Substitutions in a minibinder directed at a BLUF domain-containing protein

A surface that mixes exposed hydrophobic side chains with charged groups and open backbone poses a problem of chemical matching: a binder must cover the nonpolar parts while giving a partner to the polar groups it removes from water. The site considered here, on a BLUF domain-containing protein from Paracoccaceae, is such a surface. The binder is a helical protein of 85 residues.

Target sequence: MGFTRLLYRSIPARADFDPSDLDILRVALRHNAAAGITGYLWRANGQFFQALHGPAGEIAALMARIAADPRHRDLDLLFEEPDEAVSPFPDWSMGYDHFLALELGADLDPDGARPPLSAGESRAVFARMVEAAEEVRRYGSAFPHARSPGEDQAAWLARLDASA

Starting binder sequence: SEEEIIKLIEKEEEKAVEKGGEEMKKEYKKYKKRRNEIDPKVKEIGAETILEIRNNPKLTEDQKEFFLNNFAQRLLLFLLKLLEQ

Co-folded model of the target and the binder:
């Protein structure tokens, strides 16, 4: 059984802080927990960035659904590669942040004139997302849909279903 | 005014810190002692984002609380990193 890590960016269909982000997050949290997928979703500089890790077959199936999702466009897979079973996002079925755009150097042009990212820049974005997940874990979570340490999976999923 | 901007940010930061763990509360105390060292333009951007969330007509109050807590915690951690440089 093989594992995959990947990073993609895309252009959201909706503005920052649109309530549809919470729908995206709720669905991702439920699905990823069941599929053994971990990851982090970032709204930054007018774009989505998402890092994913999990079983290769589950990642492939998820990416097919992500590619068809009308809540974003212009999906740009920055890298996808075999990985070890240990996740870079332990215990994160899906992180989520809206972050000041200063670190990415990327800019949004609605007509698709996003600057290209080098391989090094793509790796730096992934590394920053790993760091962001670790920071939330270290300092506590303002992310109410995240699974709490020791929380039973059934209880966690029920709590996600009750969230608005 | 600048005072209103600072007060707005501090209110949201305190709410996010209350939801965080003890390590976040410890870091917040360090930040409070040094908050005047941060570039006011960075604070202004943070306050504008907080107001964008608060004034968003598409969000319920619970949804505003989610976005505010998430953003305020991220902003605090970013400001702490700036102070370390």
């Amino acid at each position: 059984m093989g594992f995959t890590r990947l990073l993609y960016r895309s252009i959201p269909a909706r503005a920052d802080f649109d309530p549809s982000d919470l729908d995206i997050l709720r669905v991702a949290l439920r699905h990823n927990a069941a599929a053994g997928i971990t990851g982090y979703l970032w709204r930054a500089n007018g774009q989505f960035f998402q890092a994913l890790h999990g079983p290769a077959g589950e990642i492939a199936a998820l990416m097919a659904r992500i590619a068809a999702d009308p809540r974003h466009r212009d999906l740009d897979l920055l890298f996808e590669e075999p990985d070890e079973a240990v996740s870079p996002f332990p215990d994160w079925s899906m992180g989520y942040d809206h972050f000041l755009a200063l670190e990415l150097g990327a800019d949004l042009d609605p007509d698709g004139a996003r600057p290209p990212l080098s391989a090094g820049e793509s790796r730096a974005v992934f590394a920053r997302m790993v760091e962001a997940a670790e920071e939330v874990r270290r300092y506590g979570s303002a992310f109410p849909h995240a699974r709490s340490p020791g929380e039973d999976q059934a209880a966690w999923l029920a709590r996600l279903d009750a969230s608005a | 005014s600048e005072e209103e901007i600072i007060k707005l940010i501090e209110k949201e930061e305190e709410k996010a810190v209350e939801k965080g763990g003890e390590e976040m509360k410890k870091e917040y105390k360090k930040y409070k002692k040094r908050r005047n060292e941060i570039d006011p333009k960075v604070k202004e951007i943070g306050a504008e984002t907080i107001l964008e969330i608060r004034n968003n007509p598409k969000l319920t109050e619970d949804q505003k609380e989610f976005f505010l807590n998430n953003f305020a915690q991220r902003l605090l951690l970013f400001l702490l990193k700036l102070l370390e440089q």

All structures and outcomes described here are computed, and none has been confirmed by experiment. In the starting model, binder helix 4 runs across a target strand and the neighbouring helices, helix 3 lies against target F17, and the start of helix 2 meets target Y139. Each round makes its substitutions in the binder, beginning from the best design so far.

1. E23->K versus the starting design: predicted binding is equivalent, and the substitution is not kept. In helix 2, E23 rests against target R138 and Y139, whereas the lysine touches only Y139. The tolerance of a charge reversal suggests that the glutamate gains little from lying near the arginine.

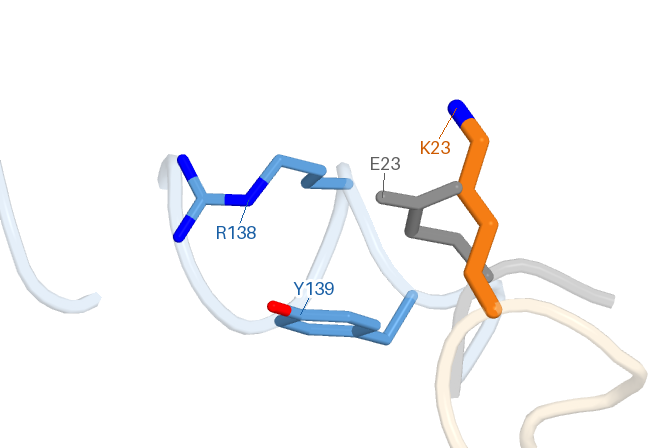
E23->K beside target R138 and Y139, with the old side chain in gray, the new one in orange and target residues in blue. Only one of the repeated predictions is pictured each time, with dashes for its possible hydrogen bonds; the text goes by what most predictions agree on, which may be fewer bonds.

2. The R74->F variant is dropped; it is predicted to bind the target far worse. From helix 4, R74 forms salt bridges with target D97 and E135, hydrogen-bonds to the backbone of A132 and lies against F99, although the like-charged target R128 is close. Phenylalanine can make none of these polar bonds. The binder adopts a different pose, with the ring among target L22, L25, M94, G95 and Y96, which suggests that the arginine helps fix the original orientation.

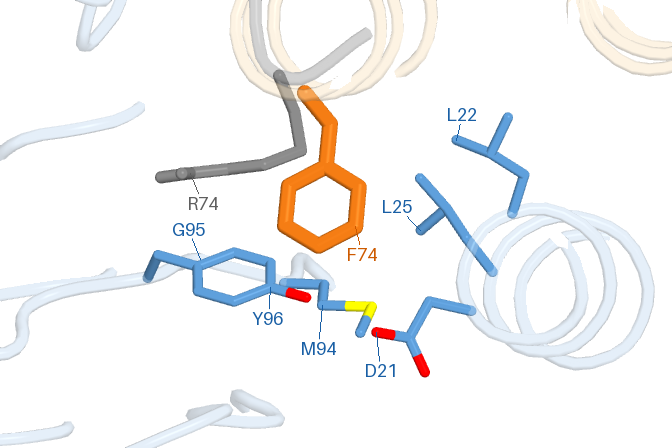
R74->F with target L22, L25, M94, G95 and Y96, the old binder superimposed on the new pose.

3. The G20->S variant is expected to bind about as well as the best design so far and is not retained. Either residue in this binder loop only grazes target Y139 and G140. A new contact between binder Q73 and target S141 brings no evident benefit.

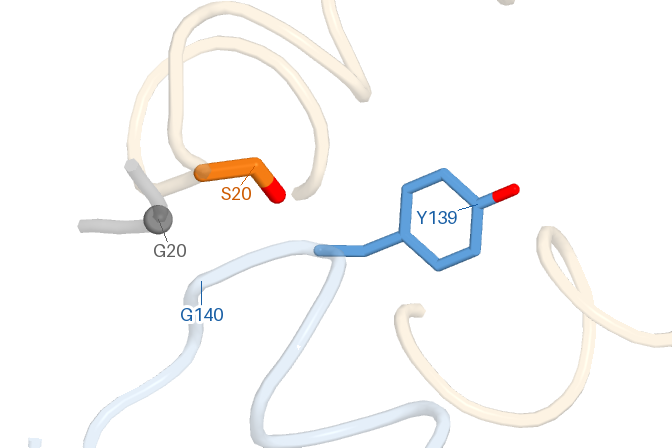
G20->S near target Y139 and G140.

4. M24->I with F67->Y, against the best design so far: equivalent in predicted binding, so neither is carried forward. Isoleucine preserves the helix 2 contact with target Y139. In helix 4, tyrosine sits among target F17, L22 and Y96 as phenylalanine does, and adds a hydrogen bond to the backbone of target D18. The aromatic ring is probably what matters, with the new bond perhaps only repaying the removal of the hydroxyl from water.

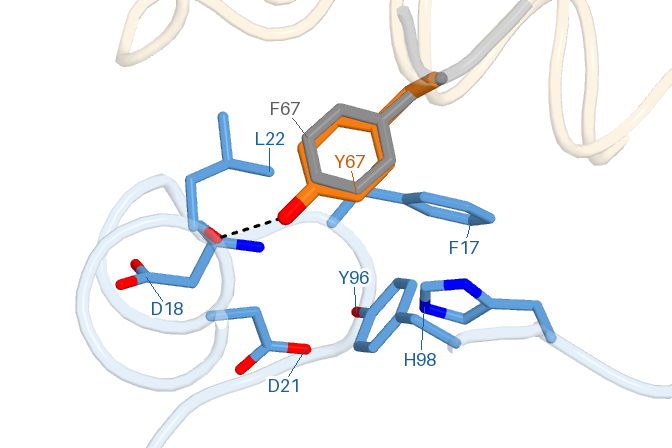
F67->Y among target F17, D18, L22 and Y96.

5. The variant carrying E44->K and Q63->E brings neither gain nor loss in predicted binding and is set aside. Position 44, in helix 3, has no persistent target contact with either charge. In helix 4, E63 keeps the glutamine's contact with target L22 and also reaches A164. Binder N69 and N70 now touch target P144, and N70 hydrogen-bonds to target H145, but these additions yield no net advantage.

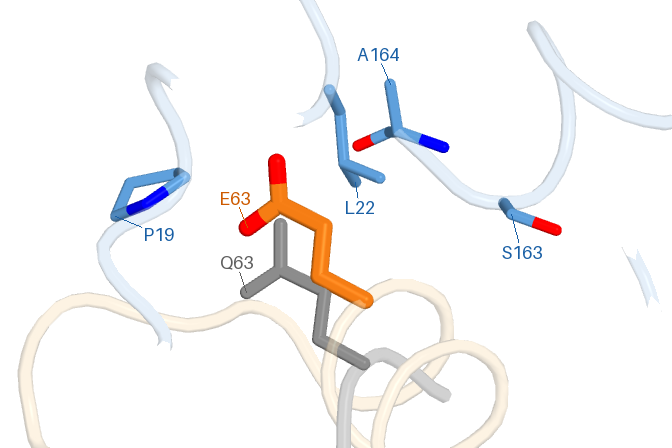
Q63->E with target P19, L22, S163 and A164.

6. The Q63->Y variant is predicted to bind less avidly than the best design so far and is discarded. Where glutamine touches target L22, tyrosine also meets P19, S163 and A164 and hydrogen-bonds to R26. These contacts do not explain the loss, though the bulky ring may be harder to accommodate than glutamine or the similarly sized glutamate.

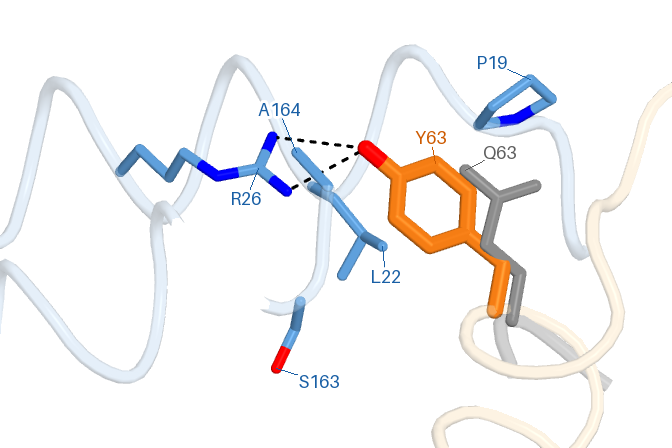
Q63->Y with target P19, L22, R26, S163 and A164.

7. K19->L with N69->Y, against the best design so far: predicted binding is better, and both are carried forward. In helix 1, position 19 only brushes target S141 before and after. In helix 4, N69 scarcely reaches target A142, whereas the longer tyrosine hydrogen-bonds to the backbone and side chain of target S141 and rests on A146. Elsewhere, binder T60 meets target A162, and binder D62 forms a salt bridge with target R159. The contacts point to the tyrosine, but this round alone cannot separate the two substitutions.

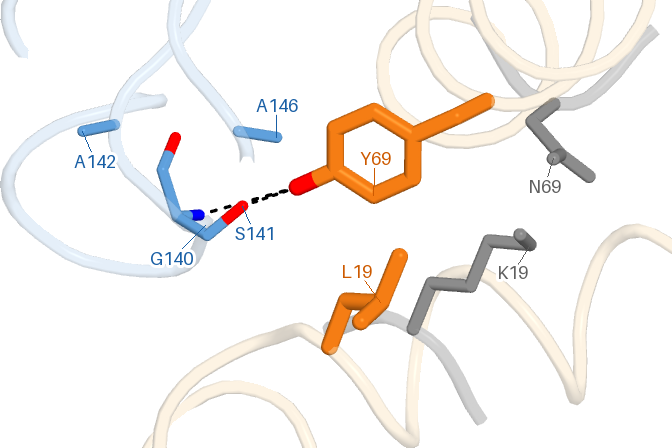
N69->Y and K19->L with target G140, S141, A142 and A146.

8. The F66->H variant is dropped; its modelled binding is worse. F66, in helix 4, occupies a hydrophobic pocket lined by target L22, L25, Y96, F143, W156 and L160. Histidine instead touches target P144 and hydrogen-bonds to the backbone of A142. The backbone bond from binder G21 to target Y139 is lost, and binder E52 approaches the like-charged target D16. The smaller, more polar ring appears to be a poor match for this pocket.

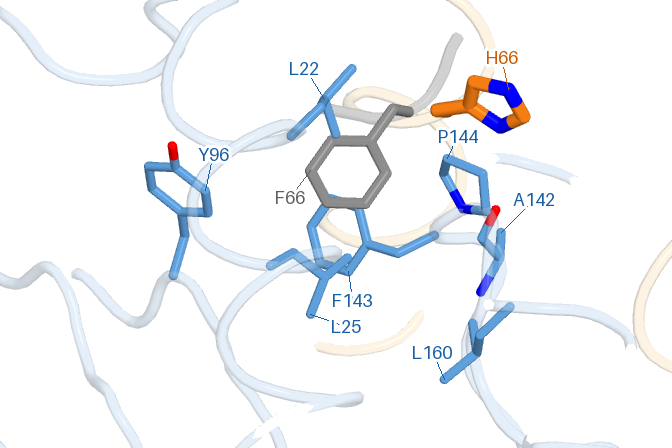
F66->H with target L22, L25, Y96, A142, F143, P144 and L160.

9. The variant with E23->K and M24->L is expected to bind about as well as the best design so far, which stays unchanged. Both helix 2 positions remain against target Y139, with K23 now near the positive target R138. A salt bridge appears between binder E65 and target R147, while that between binder D62 and target R159 disappears. The contact with Y139 seems undemanding about which side chains supply it.

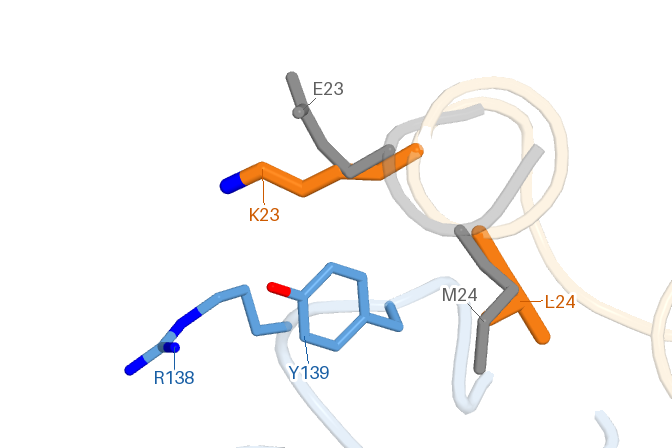
E23->K and M24->L beside target R138 and Y139.

10. T49->L with R74->V, against the best design so far: predicted binding is far worse, and both are rejected. Position 49, in helix 3, loses its contact with target F17. The short, neutral valine has no stable target contact to replace the arginine's bonds to D97, E135 and A132. The pose shifts, and binder G21, E23 and M24 leave target Y139. Loss of the arginine is a plausible cause given round 2, although T49->L may contribute.

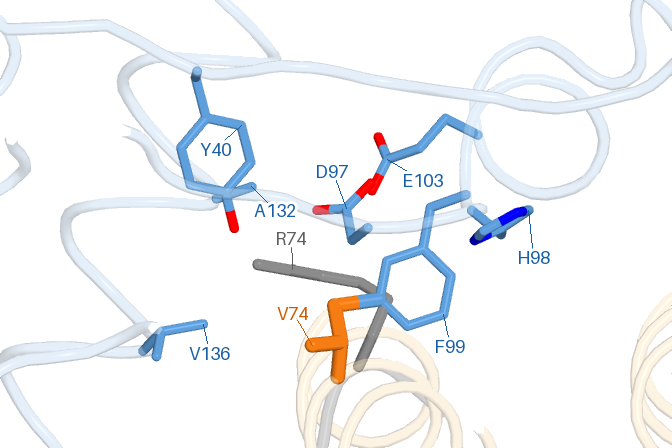
R74->V with target D97, F99, A132 and neighbouring residues.

11. The F67->A variant is dropped; it is computed to bind far worse. Alanine removes the ring that lies between target F17, L22 and Y96. The variant cannot be placed reliably on the target, so its contacts are unknown, but a methyl group is presumably too small to span this hydrophobic patch.

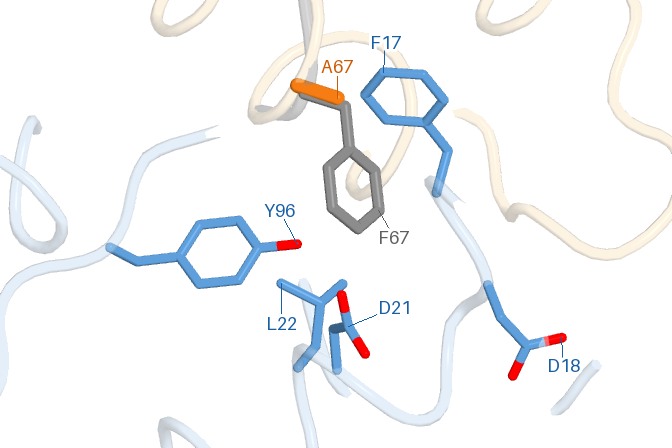
F67->A with target F17, L22 and Y96, the variant superimposed on the earlier design's pose.

12. The variant with F67->R and Q73->H is predicted to bind far less avidly than the best design so far and is discarded. R67 keeps target F17 but gives up L22 and Y96. Further along helix 4, H73 exchanges the glutamine's contact with target V136 for S141, A142 and a hydrogen bond to the G140 backbone. The pose shifts, taking binder V42 and I45 away from target L102. Neither substitution is isolated here, but the result agrees with rounds 4 and 11 in suggesting that position 67 needs an aromatic ring.

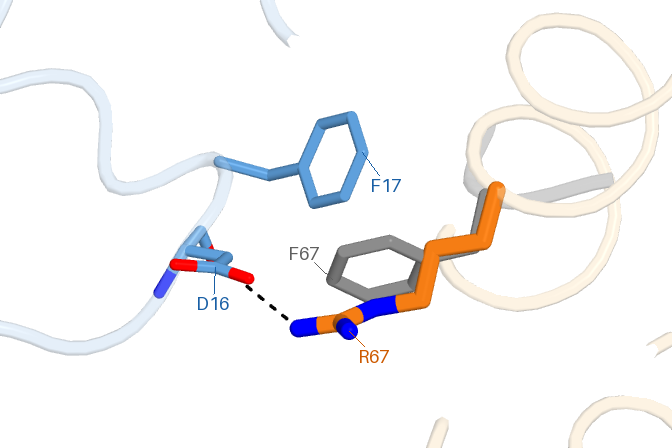
F67->R with target D16 and F17, the old binder superimposed on the new pose.

13. F71->R versus the best design so far: predicted binding is better, and the substitution is carried forward. F71, in helix 4, touches only target L100. Arginine keeps that contact, extends along target F17 and H98, hydrogen-bonds to the H98 backbone and forms a salt bridge with E103. Binder N70 also gains a bond to the H98 backbone, while binder V42, Q63 and Q73 give up some contacts. Arginine probably suits this spot because its aliphatic stem covers nonpolar surface while its charged tip reaches polar partners that phenylalanine leaves unused.

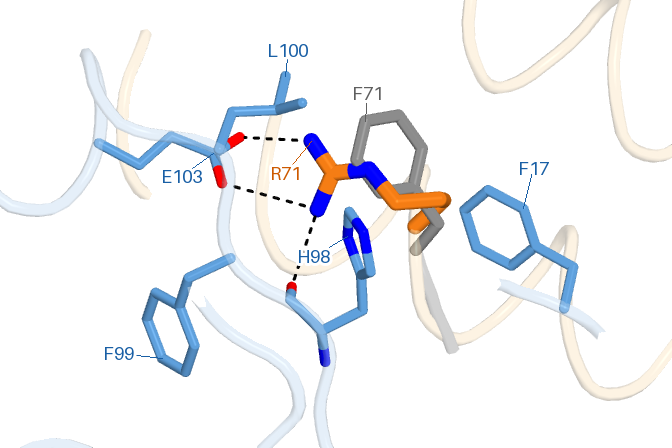
F71->R with target F17, H98, L100 and E103.

14. The L19->K variant offers no gain and no loss in predicted binding, so leucine stays. L19 makes only glancing contact with target G140 and S141, and the restored lysine hydrogen-bonds to the backbone of target A146. Because this reversal costs so little, N69->Y is the likely source of the improvement in round 7.

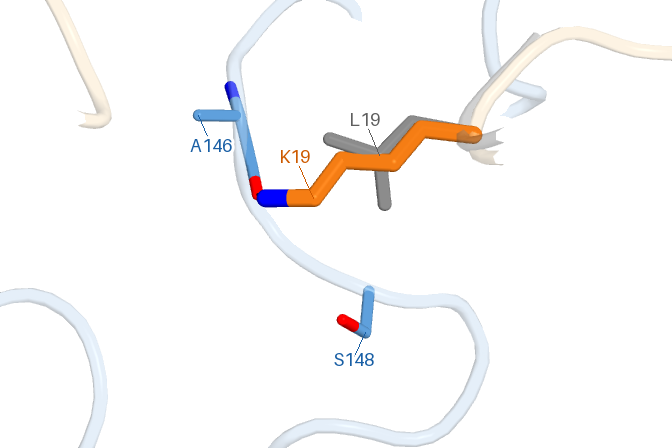
L19->K near target A146 and S148.

15. The variant with M24->R and F78->Y is expected to bind about as well as the best design so far and is not retained. R24 lies against target Y139 as methionine does. In helix 4, Y78 preserves the contacts with target L102 and E103 and adds a hydrogen bond to the L102 backbone. Any benefit may be offset by the loss of the bond from binder G21 to target Y139 and the salt bridge from binder K81 to target E135.

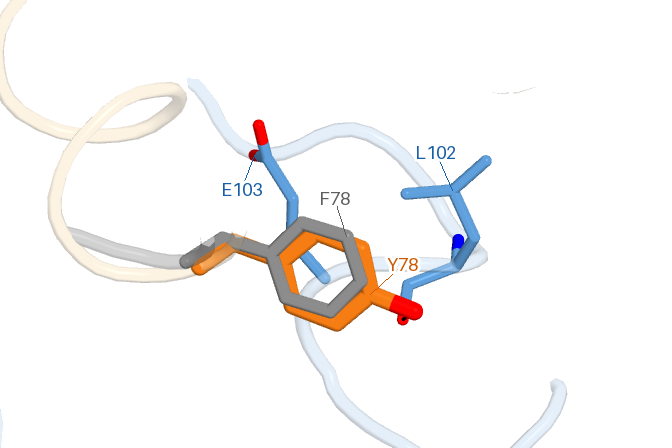
F78->Y beside target L102 and E103.

16. R71->E versus the best design so far: predicted binding is worse, and arginine stays. Glutamate touches and hydrogen-bonds to target H98, but loses F17, L100 and the salt bridge with E103. Binder N70 and R74 also lose their hydrogen bonds to the target backbone. A shorter, negative side chain seems ill suited to a surface bearing target D97 and E103, and it appears to unsettle its neighbours.

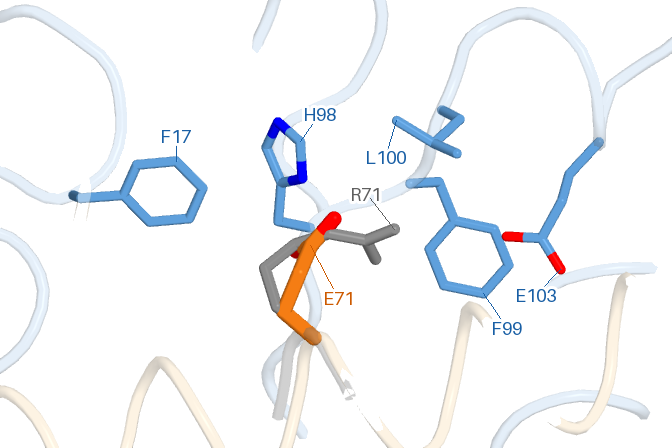
R71->E with target F17, H98, L100 and E103.

17. The I53->Y variant is dropped; it is predicted to bind far worse. In helix 3, tyrosine retains the isoleucine's contact with target F17 and also reaches H98. However, binder F67 separates from target F17, and binder N70 loses its bond to the target H98 backbone. The larger side chain probably crowds an already filled region and displaces more valuable contacts.

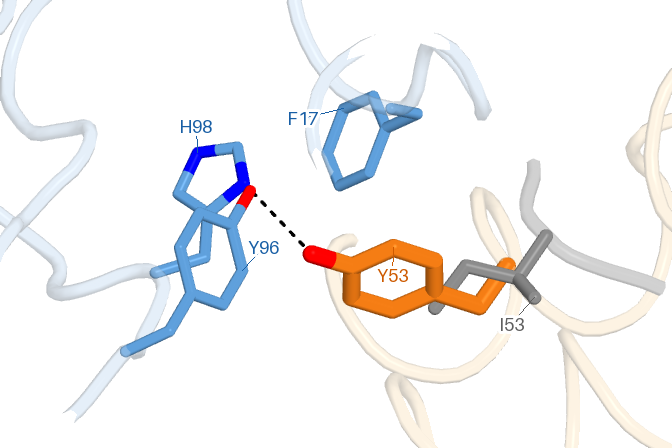
I53->Y with target F17, Y96 and H98.

The best design overall comes from round 13. It carries K19->L, N69->Y and F71->R, is predicted to bind better than the starting design, and has a confidently modelled interface.

Final binder sequence: SEEEIIKLIEKEEEKAVELGGEEMKKEYKKYKKRRNEIDPKVKEIGAETILEIRNNPKLTEDQKEFFLYNRAQRLLLFLLKLLEQ

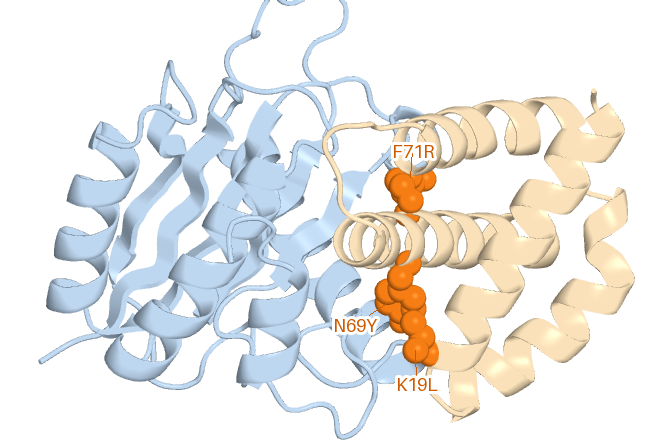
The whole final complex, with the target in pale blue, the binder in pale orange and the side chains that differ from the start as orange spheres.

The predictions favor a binder whose helix 4 presents an aromatic patch followed by a basic one. Binder F66 fills the pocket around target L22, L25 and Y96, and phenylalanine or tyrosine at position 67 joins target F17, L22 and Y96, with the compact I53 nearby. Arginines at binder positions 71 and 74 pair with target E103 and with target D97 and E135, respectively, and both also bond to the target backbone. Binder N70 bonds to the target strand, although it is never varied, and tyrosine appears preferable to asparagine at position 69, facing target A146.

Binder positions 19, 20, 23, 24, 44 and 78 tolerate the substitutions tried without clear benefit. The predictions disfavor a hydrophobic replacement for R74, an acid at 71, histidine at 66, a small or charged residue at 67, and a bulky tyrosine at 53 or 63. Extra contacts alone do not ensure better predicted binding; the designs that fare best add them while leaving the aromatic core and the bonds of R74 in place.